Designing a nanobody against an Alba-like domain from Naegleria

How does a binder grip a surface where flexible, charged lysines lie among small side chains and exposed backbone? That was the problem posed by this site on the DNA/RNA-binding protein Alba-like domain-containing protein of Naegleria. Every structure and outcome here came from computation, and none from experiment.

The target sequence was: MSTSSNVPQGKQDDNKIQVSATKQSLSFYVYLSKKFLKNNEEIELSGLGSAINTVVSCAEILKNQKLATISKIQTSTVPVSSKNEQSFQKAKIQIYLKKTAGFDAIIQKQEEEQEERKKQKEQK

The starting nanobody, of 116 residues, was: EVQLVESGGGQVETGGSLRLSCQASGSISSILQTAWFRQRPGKEREFVATILSSDGSTTYGSSVKGRFTISRDNAKSTVYLQMNSLKPEDTAVYYCYADYVSGRSWGQGTQVTVSS

Predicted complex (target, then binder):
């Protein structure tokens, strides 16, 4: 995005999620994906090596909940540096997810159901 | 690019039925979902129903669930909205919407009027 100031806009990072197999849970990435889809028509999930499993699982959860559709899948092999100064090749996946027309309705229903369960727990 | 043409709007009495049609043309193989939205007088455009191209699954807005049915005829490249048990609050301009790989398109809208 072109601006007249030197301050970078963070808007581009609000639609891209780099998944780590070790830093956060699958449920965290599902939550973050829903949060980003609230403000974006499309998001990108990406991951290297063992993180690919989490990327695919996250995308499938969003599809099964009817929150998003997959618009594109890209695969590649990228070099990564090692401490032995040898370059390793790691598999990479990028999955692009477009928000469904029913996204807001489904999210609102999920949030209402969560609030009702929270109220029932607090009464017990 | 995808073009959408709605038809089937009109006037109907409370409790009646109406079927809207949305015919798609152009890059129709790239469509990810087709949906209906409506804009009631003085209100913002609201979601009515969608059907996903991938598996044909459907989702409905709460105010129309159980009364409206979205369906697809692939041979005619047409998506339908069957509206049953119509109420005066269903009066609106109904818009067809398609989301596809490289963009999105809206139809021109068709007026539905439900009289008391």
């Amino acid at each position: 995005m072109s601006t007249s100031s030197n301050v970078p806009q963070g808007k581009q990072d609000d639609n891209k999620i780099q998944v780590s197999a070790t830093k956060q849970s699958l449920s965290f990435y599902v939550y973050l994906s829903k949060k980003f889809l609230k403000n974006n028509e499309e998001i990108e999930l990406s991951g290297l090596g063992s993180a690919i499993n989490t990327v695919v699982s996250c995308a499938e959860i969003l599809k099964n909940q009817k929150l998003a559709t997959i618009s594109k899948i890209q695969t590649s092999t990228v070099p990564v540096s090692s401490k032995n100064e040898q370059s390793f090749q790691k598999a990479k996946i990028q999955i692009y997810l477009k928000k469904t027309a029913g996204f807001d309705a489904i999210i609102q229903k999920q949030e209402e159901e969560q609030e009702e369960r929270k109220k029932q727990k607090e009464q017990k | 690019e995808v073009q959408l043409v709605e038809s089937g709007g009109g006037q109907v009495e409370t409790g009646g039925s109406l079927r809207l049609s949305c015919q798609a043309s152009g890059s129709i193989s790239s469509i990810l979902q087709t949906a209906w939205f409506r804009q009631r007088p003085g209100k913002e455009r609201e979601f009515v129903a969608t059907i996903l191209s991938s598996d044909g699954s459907t989702t409905y807005g709460s105010s129309v669930k159980g009364r409206f049915t979205i369906s697809r005829d692939n041979a005619k490249s047409t998506v339908y909205l069957q509206m049953n048990s119509l109420k005066p609050e269903d009066t609106a301009v109904y818009y067809c919407y398609a989301d596809y790989v490289s963009g999105r398109s809206w139809g021109q809208g068709t007026q539905v009027t439900v009289s008391s």

Numbering ran sequentially along each chain, without an antibody scheme. At the start, the binder's CDR3 met target K98 and E41, its CDR1 lay against S71 and K98 through A101, and its CDR2 touched K66, T69 and I106. Framework residues F37 and F47 rested on target A101. Each trial altered the working design, the best so far, which was initially this nanobody.

1. With D99S/S102G, predicted affinity showed a large improvement over the start. In CDR3, D99 had formed a salt bridge with target K98, whereas S99 and G102 only grazed that lysine. However, binder G103 gained a backbone hydrogen bond to K98, and L32 reached target T69, while some CDR2 and framework packing was lost. The loop may have settled better around the lysine, though neither change could be credited alone. Both were carried forward.

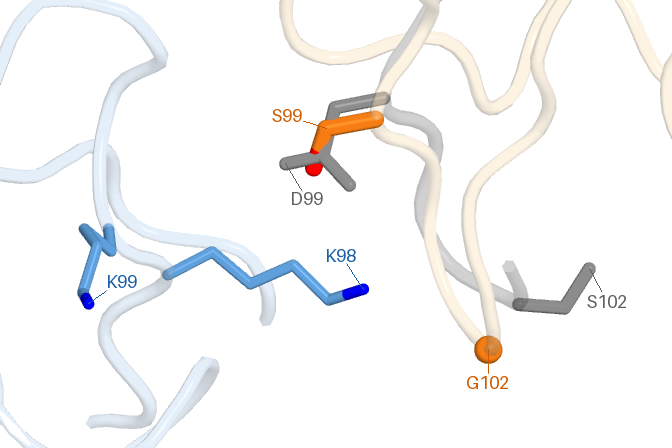
D99S/S102G is shown with target K98 and K99, with old side chains in gray, new ones in orange and target residues in blue. Dashes in these pictures mark polar contacts in a single prediction; a bond that most other predictions lack is treated as absent in the text.

2. For the T59E variant, the modelled strength of binding shrank. This CDR2 position packed against target I106 before and after, while binder L52 replaced L32 against target T69. A carboxylate may have been a poor neighbour for the nonpolar isoleucine. T59 stayed.

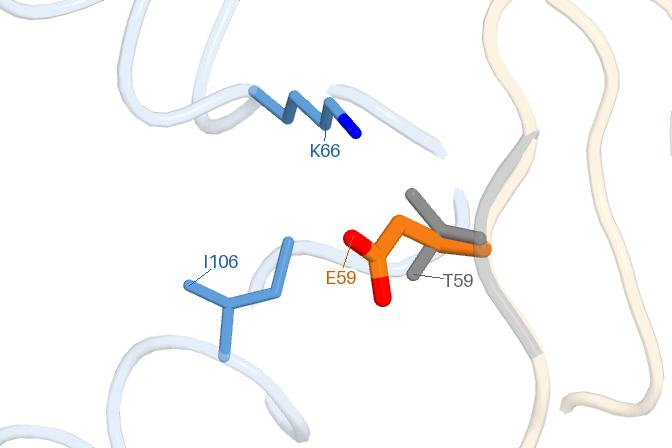
T59E is shown with target K66 and I106.

3. Binding after L32R/Y100Q was predicted to be far worse than that of the working design. L32, in CDR1, had packed on target T69, S71 and K98, and the backbone of Y100, in CDR3, had bonded to K98. The variant could not be placed reliably. Arginine near that lysine might have been repelled, but the two changes were not separable. Both were dropped.

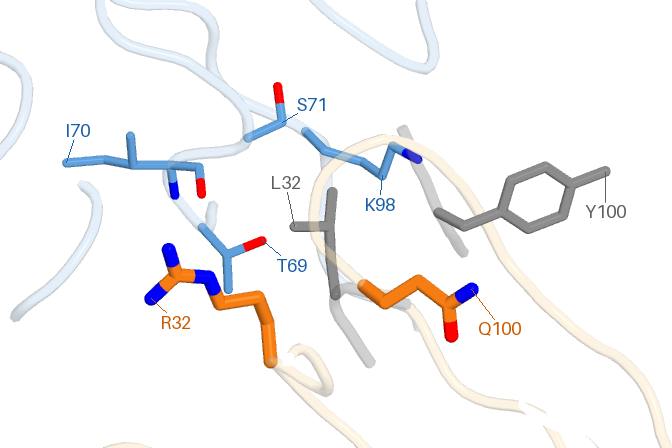
L32R/Y100Q is shown with target T69, I70, S71 and K98.

4. With L32Q/R104N, predicted affinity declined. Q32 hydrogen-bonded to target T69 and the backbone of I70, but lacked leucine's packing on S71 and K98. In CDR3, N104 bonded to target K98, giving up arginine's salt bridge with E41. The new bonds apparently did not repay these losses, and the pair was discarded.

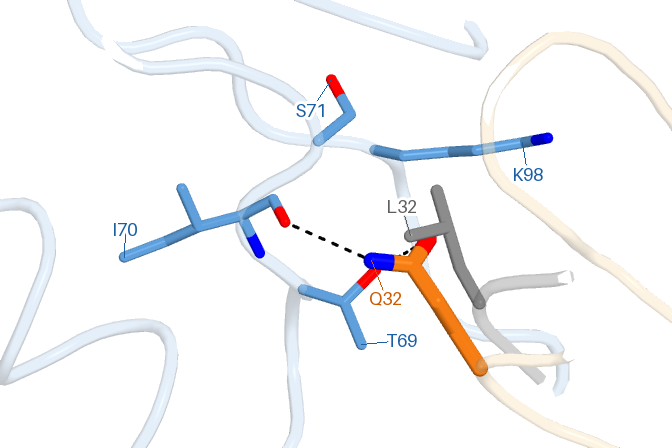
L32Q is shown with target T69, I70, S71 and K98.

5. For the G103V variant, computed binding strength fell sharply. The glycine's backbone had bonded to target K98, and with valine no dependable pose emerged. Glycine can adopt backbone angles that a branched residue resists, which CDR3 may have needed here. G103 stayed.

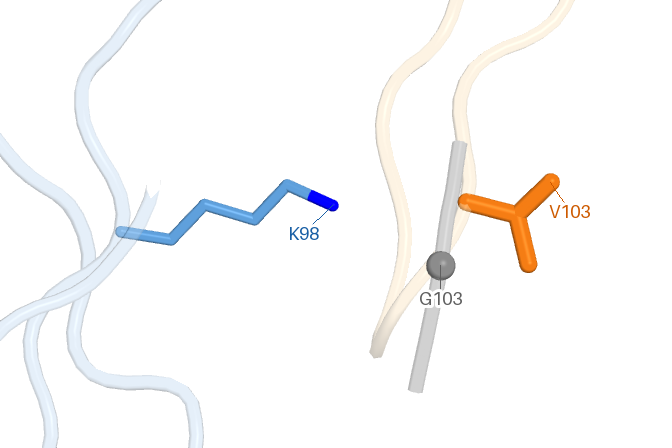
G103V is shown with target K98.

6. Binding after L32N/S99D was expected to be much weaker than that of the working design. The pair removed leucine's packing on target T69, S71 and K98 and restored the acid beside K98, leaving the complex uncertain. Since the starting design had docked with D99, suspicion fell more on N32, though without proof. Neither was kept.

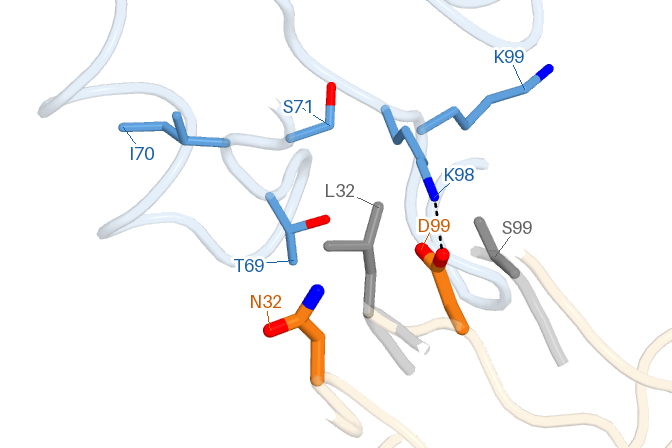
L32N/S99D is shown with target T69, I70, S71, K98 and K99.

7. With Q33Y, predicted affinity dropped steeply. In CDR1, Q33 had bonded to the backbone of target K99 and A101 and packed on T100 and A101. The tyrosine variant had no trustworthy placement, perhaps because a rigid ring could not fit so close to the target's main chain. Q33 remained.

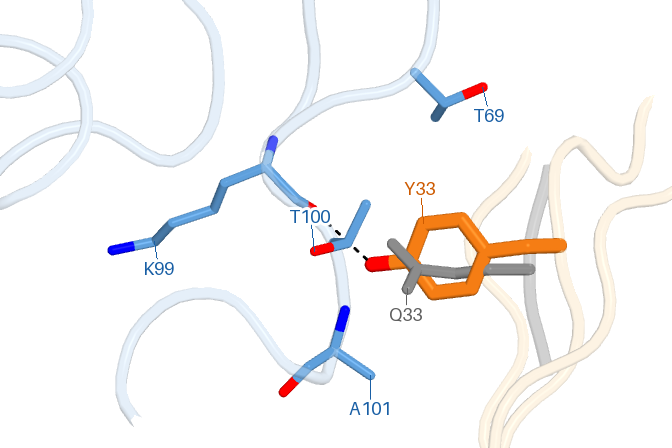
Q33Y is shown with target T69, K99, T100 and A101.

8. For the T59D variant, modelled binding weakened. The aspartate packed on target K66 instead of I106, without forming a salt bridge, and binder L32 lost target T69. Like the glutamate result, this suggested that an acid did not suit the position. It was set aside.

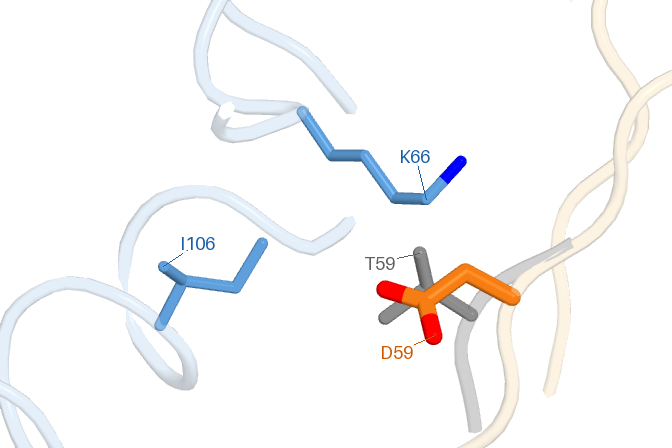
T59D is shown with target K66 and I106.

9. Binding after Y100R was predicted to be worse than that of the working design. The backbone bond to target K98 survived, and binder L52 replaced L32 against target T69. These contacts did not explain the decline, though extra positive charge near a lysine-rich surface might have contributed. Y100 stayed.

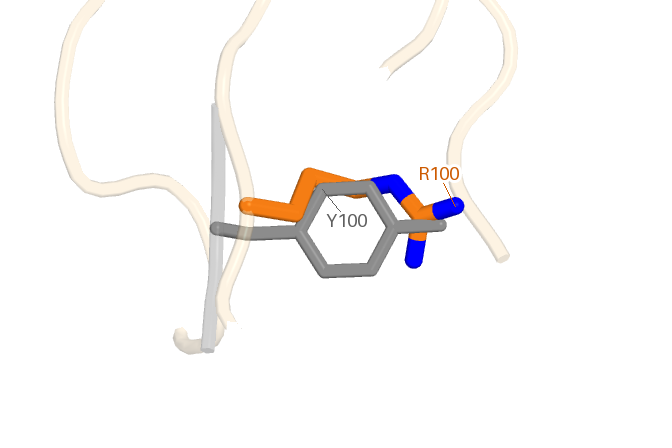
Y100R is shown, with no target residue close enough to be drawn.

10. With T59D/G102A, predicted affinity suffered a large decline. D59 only brushed target K66 and I106, and binder L32 lost target T69. A102, like glycine, scarcely met target K98, although binder V101 gained a backbone bond to it. The fall exceeded that with T59D alone, suggesting that even a methyl group at 102 disturbed CDR3. Both were dropped.

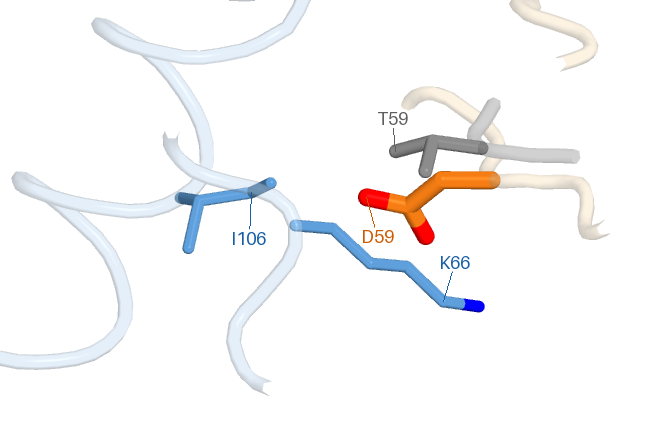
T59D is shown with target K66 and I106.

11. For the G102Y variant, computed binding strength shrank greatly. Tyrosine made only the same faint contact with target K98, while binder F47 gained packing on target A105. The contacts offered no explanation, but the alanine and tyrosine results both fitted a loop that needed glycine's flexibility. G102 stayed.

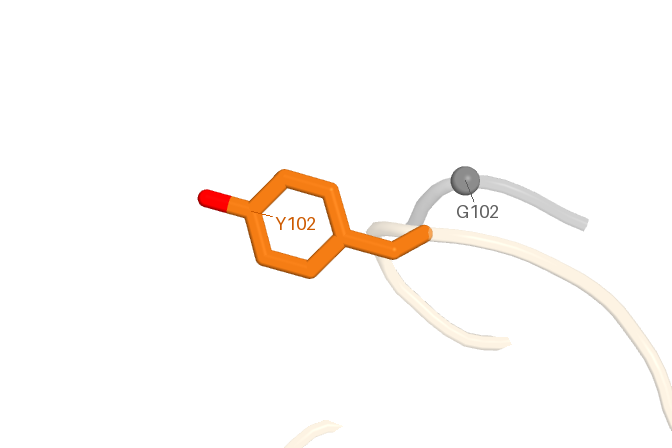
G102Y is shown, with no target residue close enough to be drawn.

12. Binding after R104Y was expected to be weaker than that of the working design. Arginine had packed against target E41 and formed a salt bridge with it, whereas tyrosine found no lasting partner. This single change supported the value of that charge pair, and R104 was retained.

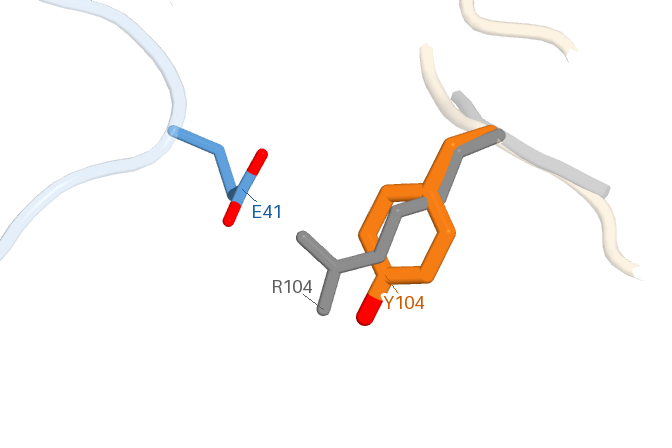
R104Y is shown with target E41.

13. With Q33E/T59A, predicted affinity improved. E33 kept the packing on target T100 and A101 and the bond to A101's backbone, but lost the bond to K99. A59 barely reached target K66 and I106. Elsewhere, binder S99 gained a hydrogen bond to target K98, and L52 replaced L32 against target T69. Glutamate preserved glutamine's shape and may have suited the positive surroundings, but either change could have been responsible. The pair entered the working design.

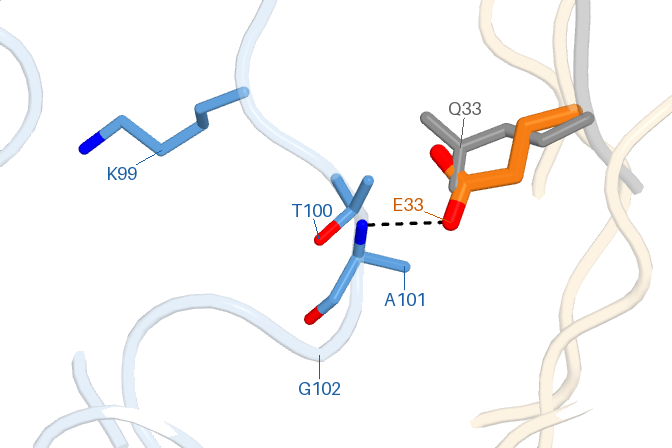
Q33E is shown with target K99, T100, A101 and G102.

14. For the L32F/T58V variant, the modelled strength of binding diminished. F32 covered target T69, S71 and K98, where leucine had by then packed only on S71. V58, in CDR2, grazed target K66 as threonine had. Yet binder L52 lost target T69, and S99 and Y100 lost their bonds to K98, so the ring may have crowded its neighbours. Neither change was kept.

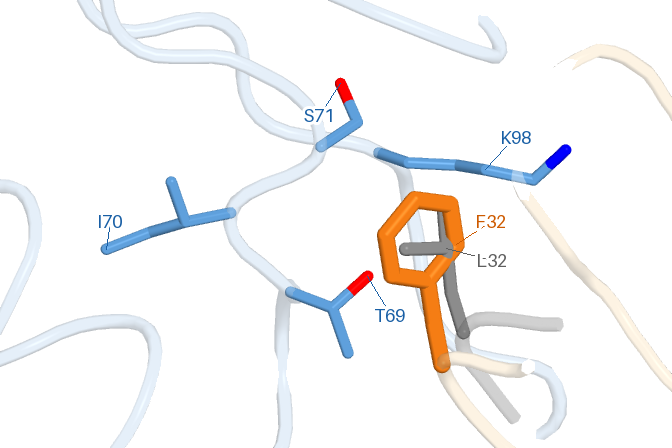
L32F is shown with target T69, I70, S71 and K98.

15. Binding after L52P/T58D was predicted to be poorer than that of the working design. L52 had packed on target T69 and T58 had brushed K66, but neither replacement held a steady contact. Binder S57 gained a hydrogen bond to K66, evidently too little compensation. Proline may also have distorted CDR2. The pair was discarded.

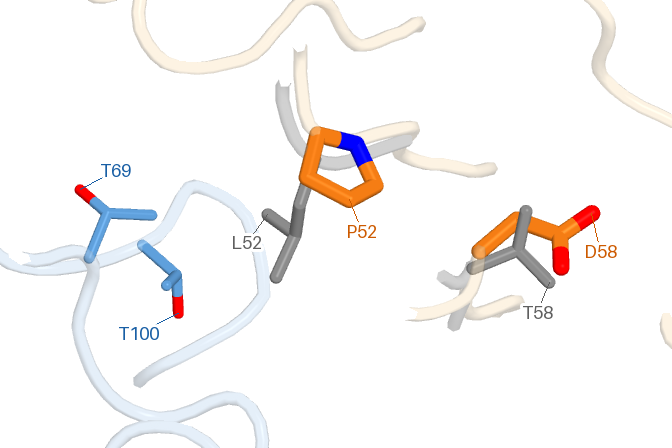
L52P/T58D is shown with target T69 and T100.

16. With L32R/S57E, predicted affinity fell far below that of the working design. In CDR2, E57 packed on target K66, which serine had only grazed. R32 nearly lost contact with target S71, and binder G103 lost its backbone bond to K98. Arginine at 32 had now accompanied two large declines, which implicated it without isolating it. Both changes were dropped.

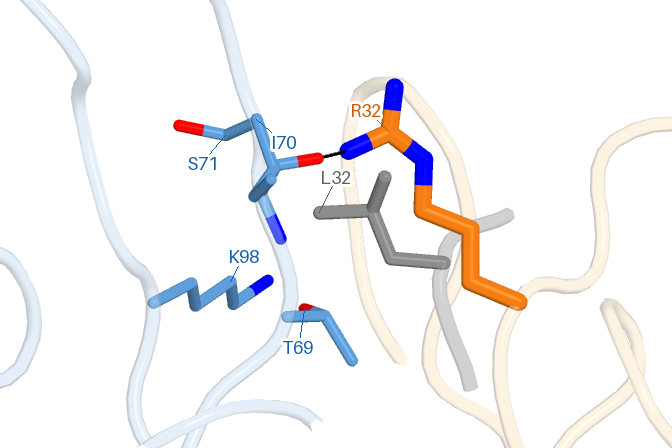
L32R is shown with target T69, I70, S71 and K98.

17. For the S57L/S99D variant, computed binding strength held about steady. L57 packed on target N64 and K66, D99 replaced serine's hydrogen bond to K98 with a salt bridge, and binder D55 paired with target K63. Meanwhile, L32 replaced L52 against target T69, and binder Y100 and G103 lost their backbone bonds to K98. Gains and losses seemed to cancel, and the working design stood.

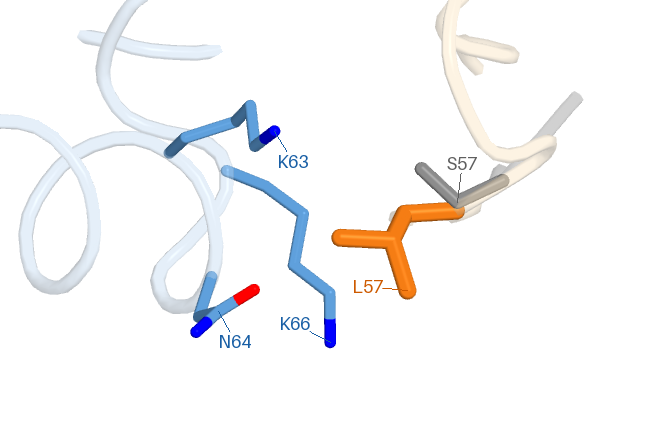
S57L is shown with target K63, N64 and K66.

18. Binding after L52F was predicted to be better than that of the working design. Leucine had packed only on target T69, whereas phenylalanine spanned K66, T69 and T100. The broad ring probably buried more of the threonine methyl groups and the lysine's hydrocarbon stem. This change was kept.

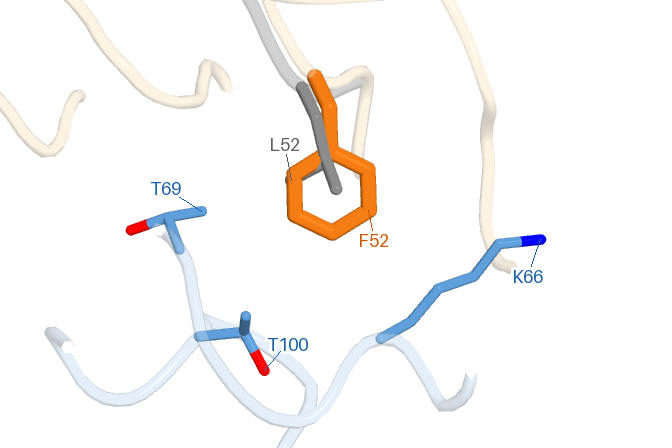
L52F is shown with target K66, T69 and T100.

The best design overall therefore carried Q33E/L52F/T59A/D99S/S102G. It had a confidently modelled interface and was predicted to bind far better than the start.

Its sequence was: EVQLVESGGGQVETGGSLRLSCQASGSISSILETAWFRQRPGKEREFVATIFSSDGSTAYGSSVKGRFTISRDNAKSTVYLQMNSLKPEDTAVYYCYASYVGGRSWGQGTQVTVSS

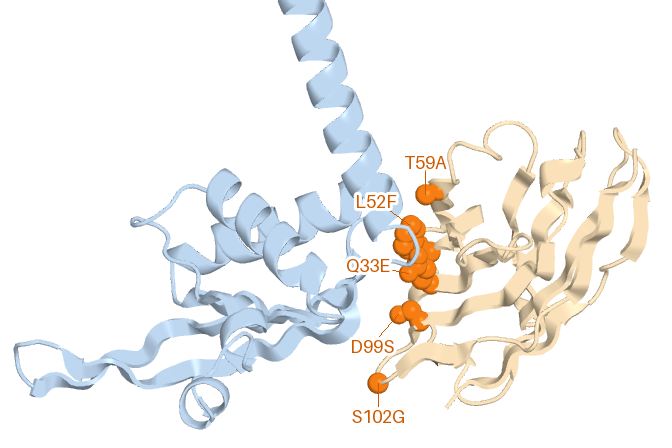
The whole final complex is shown with the target in pale blue, the binder in pale orange and side chains that differ from the start as orange spheres.

What, then, did this target want? The predictions favored a CDR3 that held target K98 through hydrogen bonds from binder S99 and the backbones of Y100 and G103, with glycines at 102 and 103 and with R104 paired to target E41. In CDR1, they favored leucine at 32 against target S71, and a slender polar side chain at 33, glutamate or glutamine, reaching the backbone of target A101. Binder F37, F47 and Y97 packed around that alanine. In CDR2, they favored phenylalanine at 52 across target K66, T69 and T100, and a small neutral residue at 59.

The predictions disfavored acids at binder position 59, a ring at 33, arginine at 100, and the loss of either glycine or of R104. Every replacement of L32 also fared worse, though each came with a second change. On this lysine-rich surface, they favored snug packing and preserved backbone bonds over simply adding opposite charges.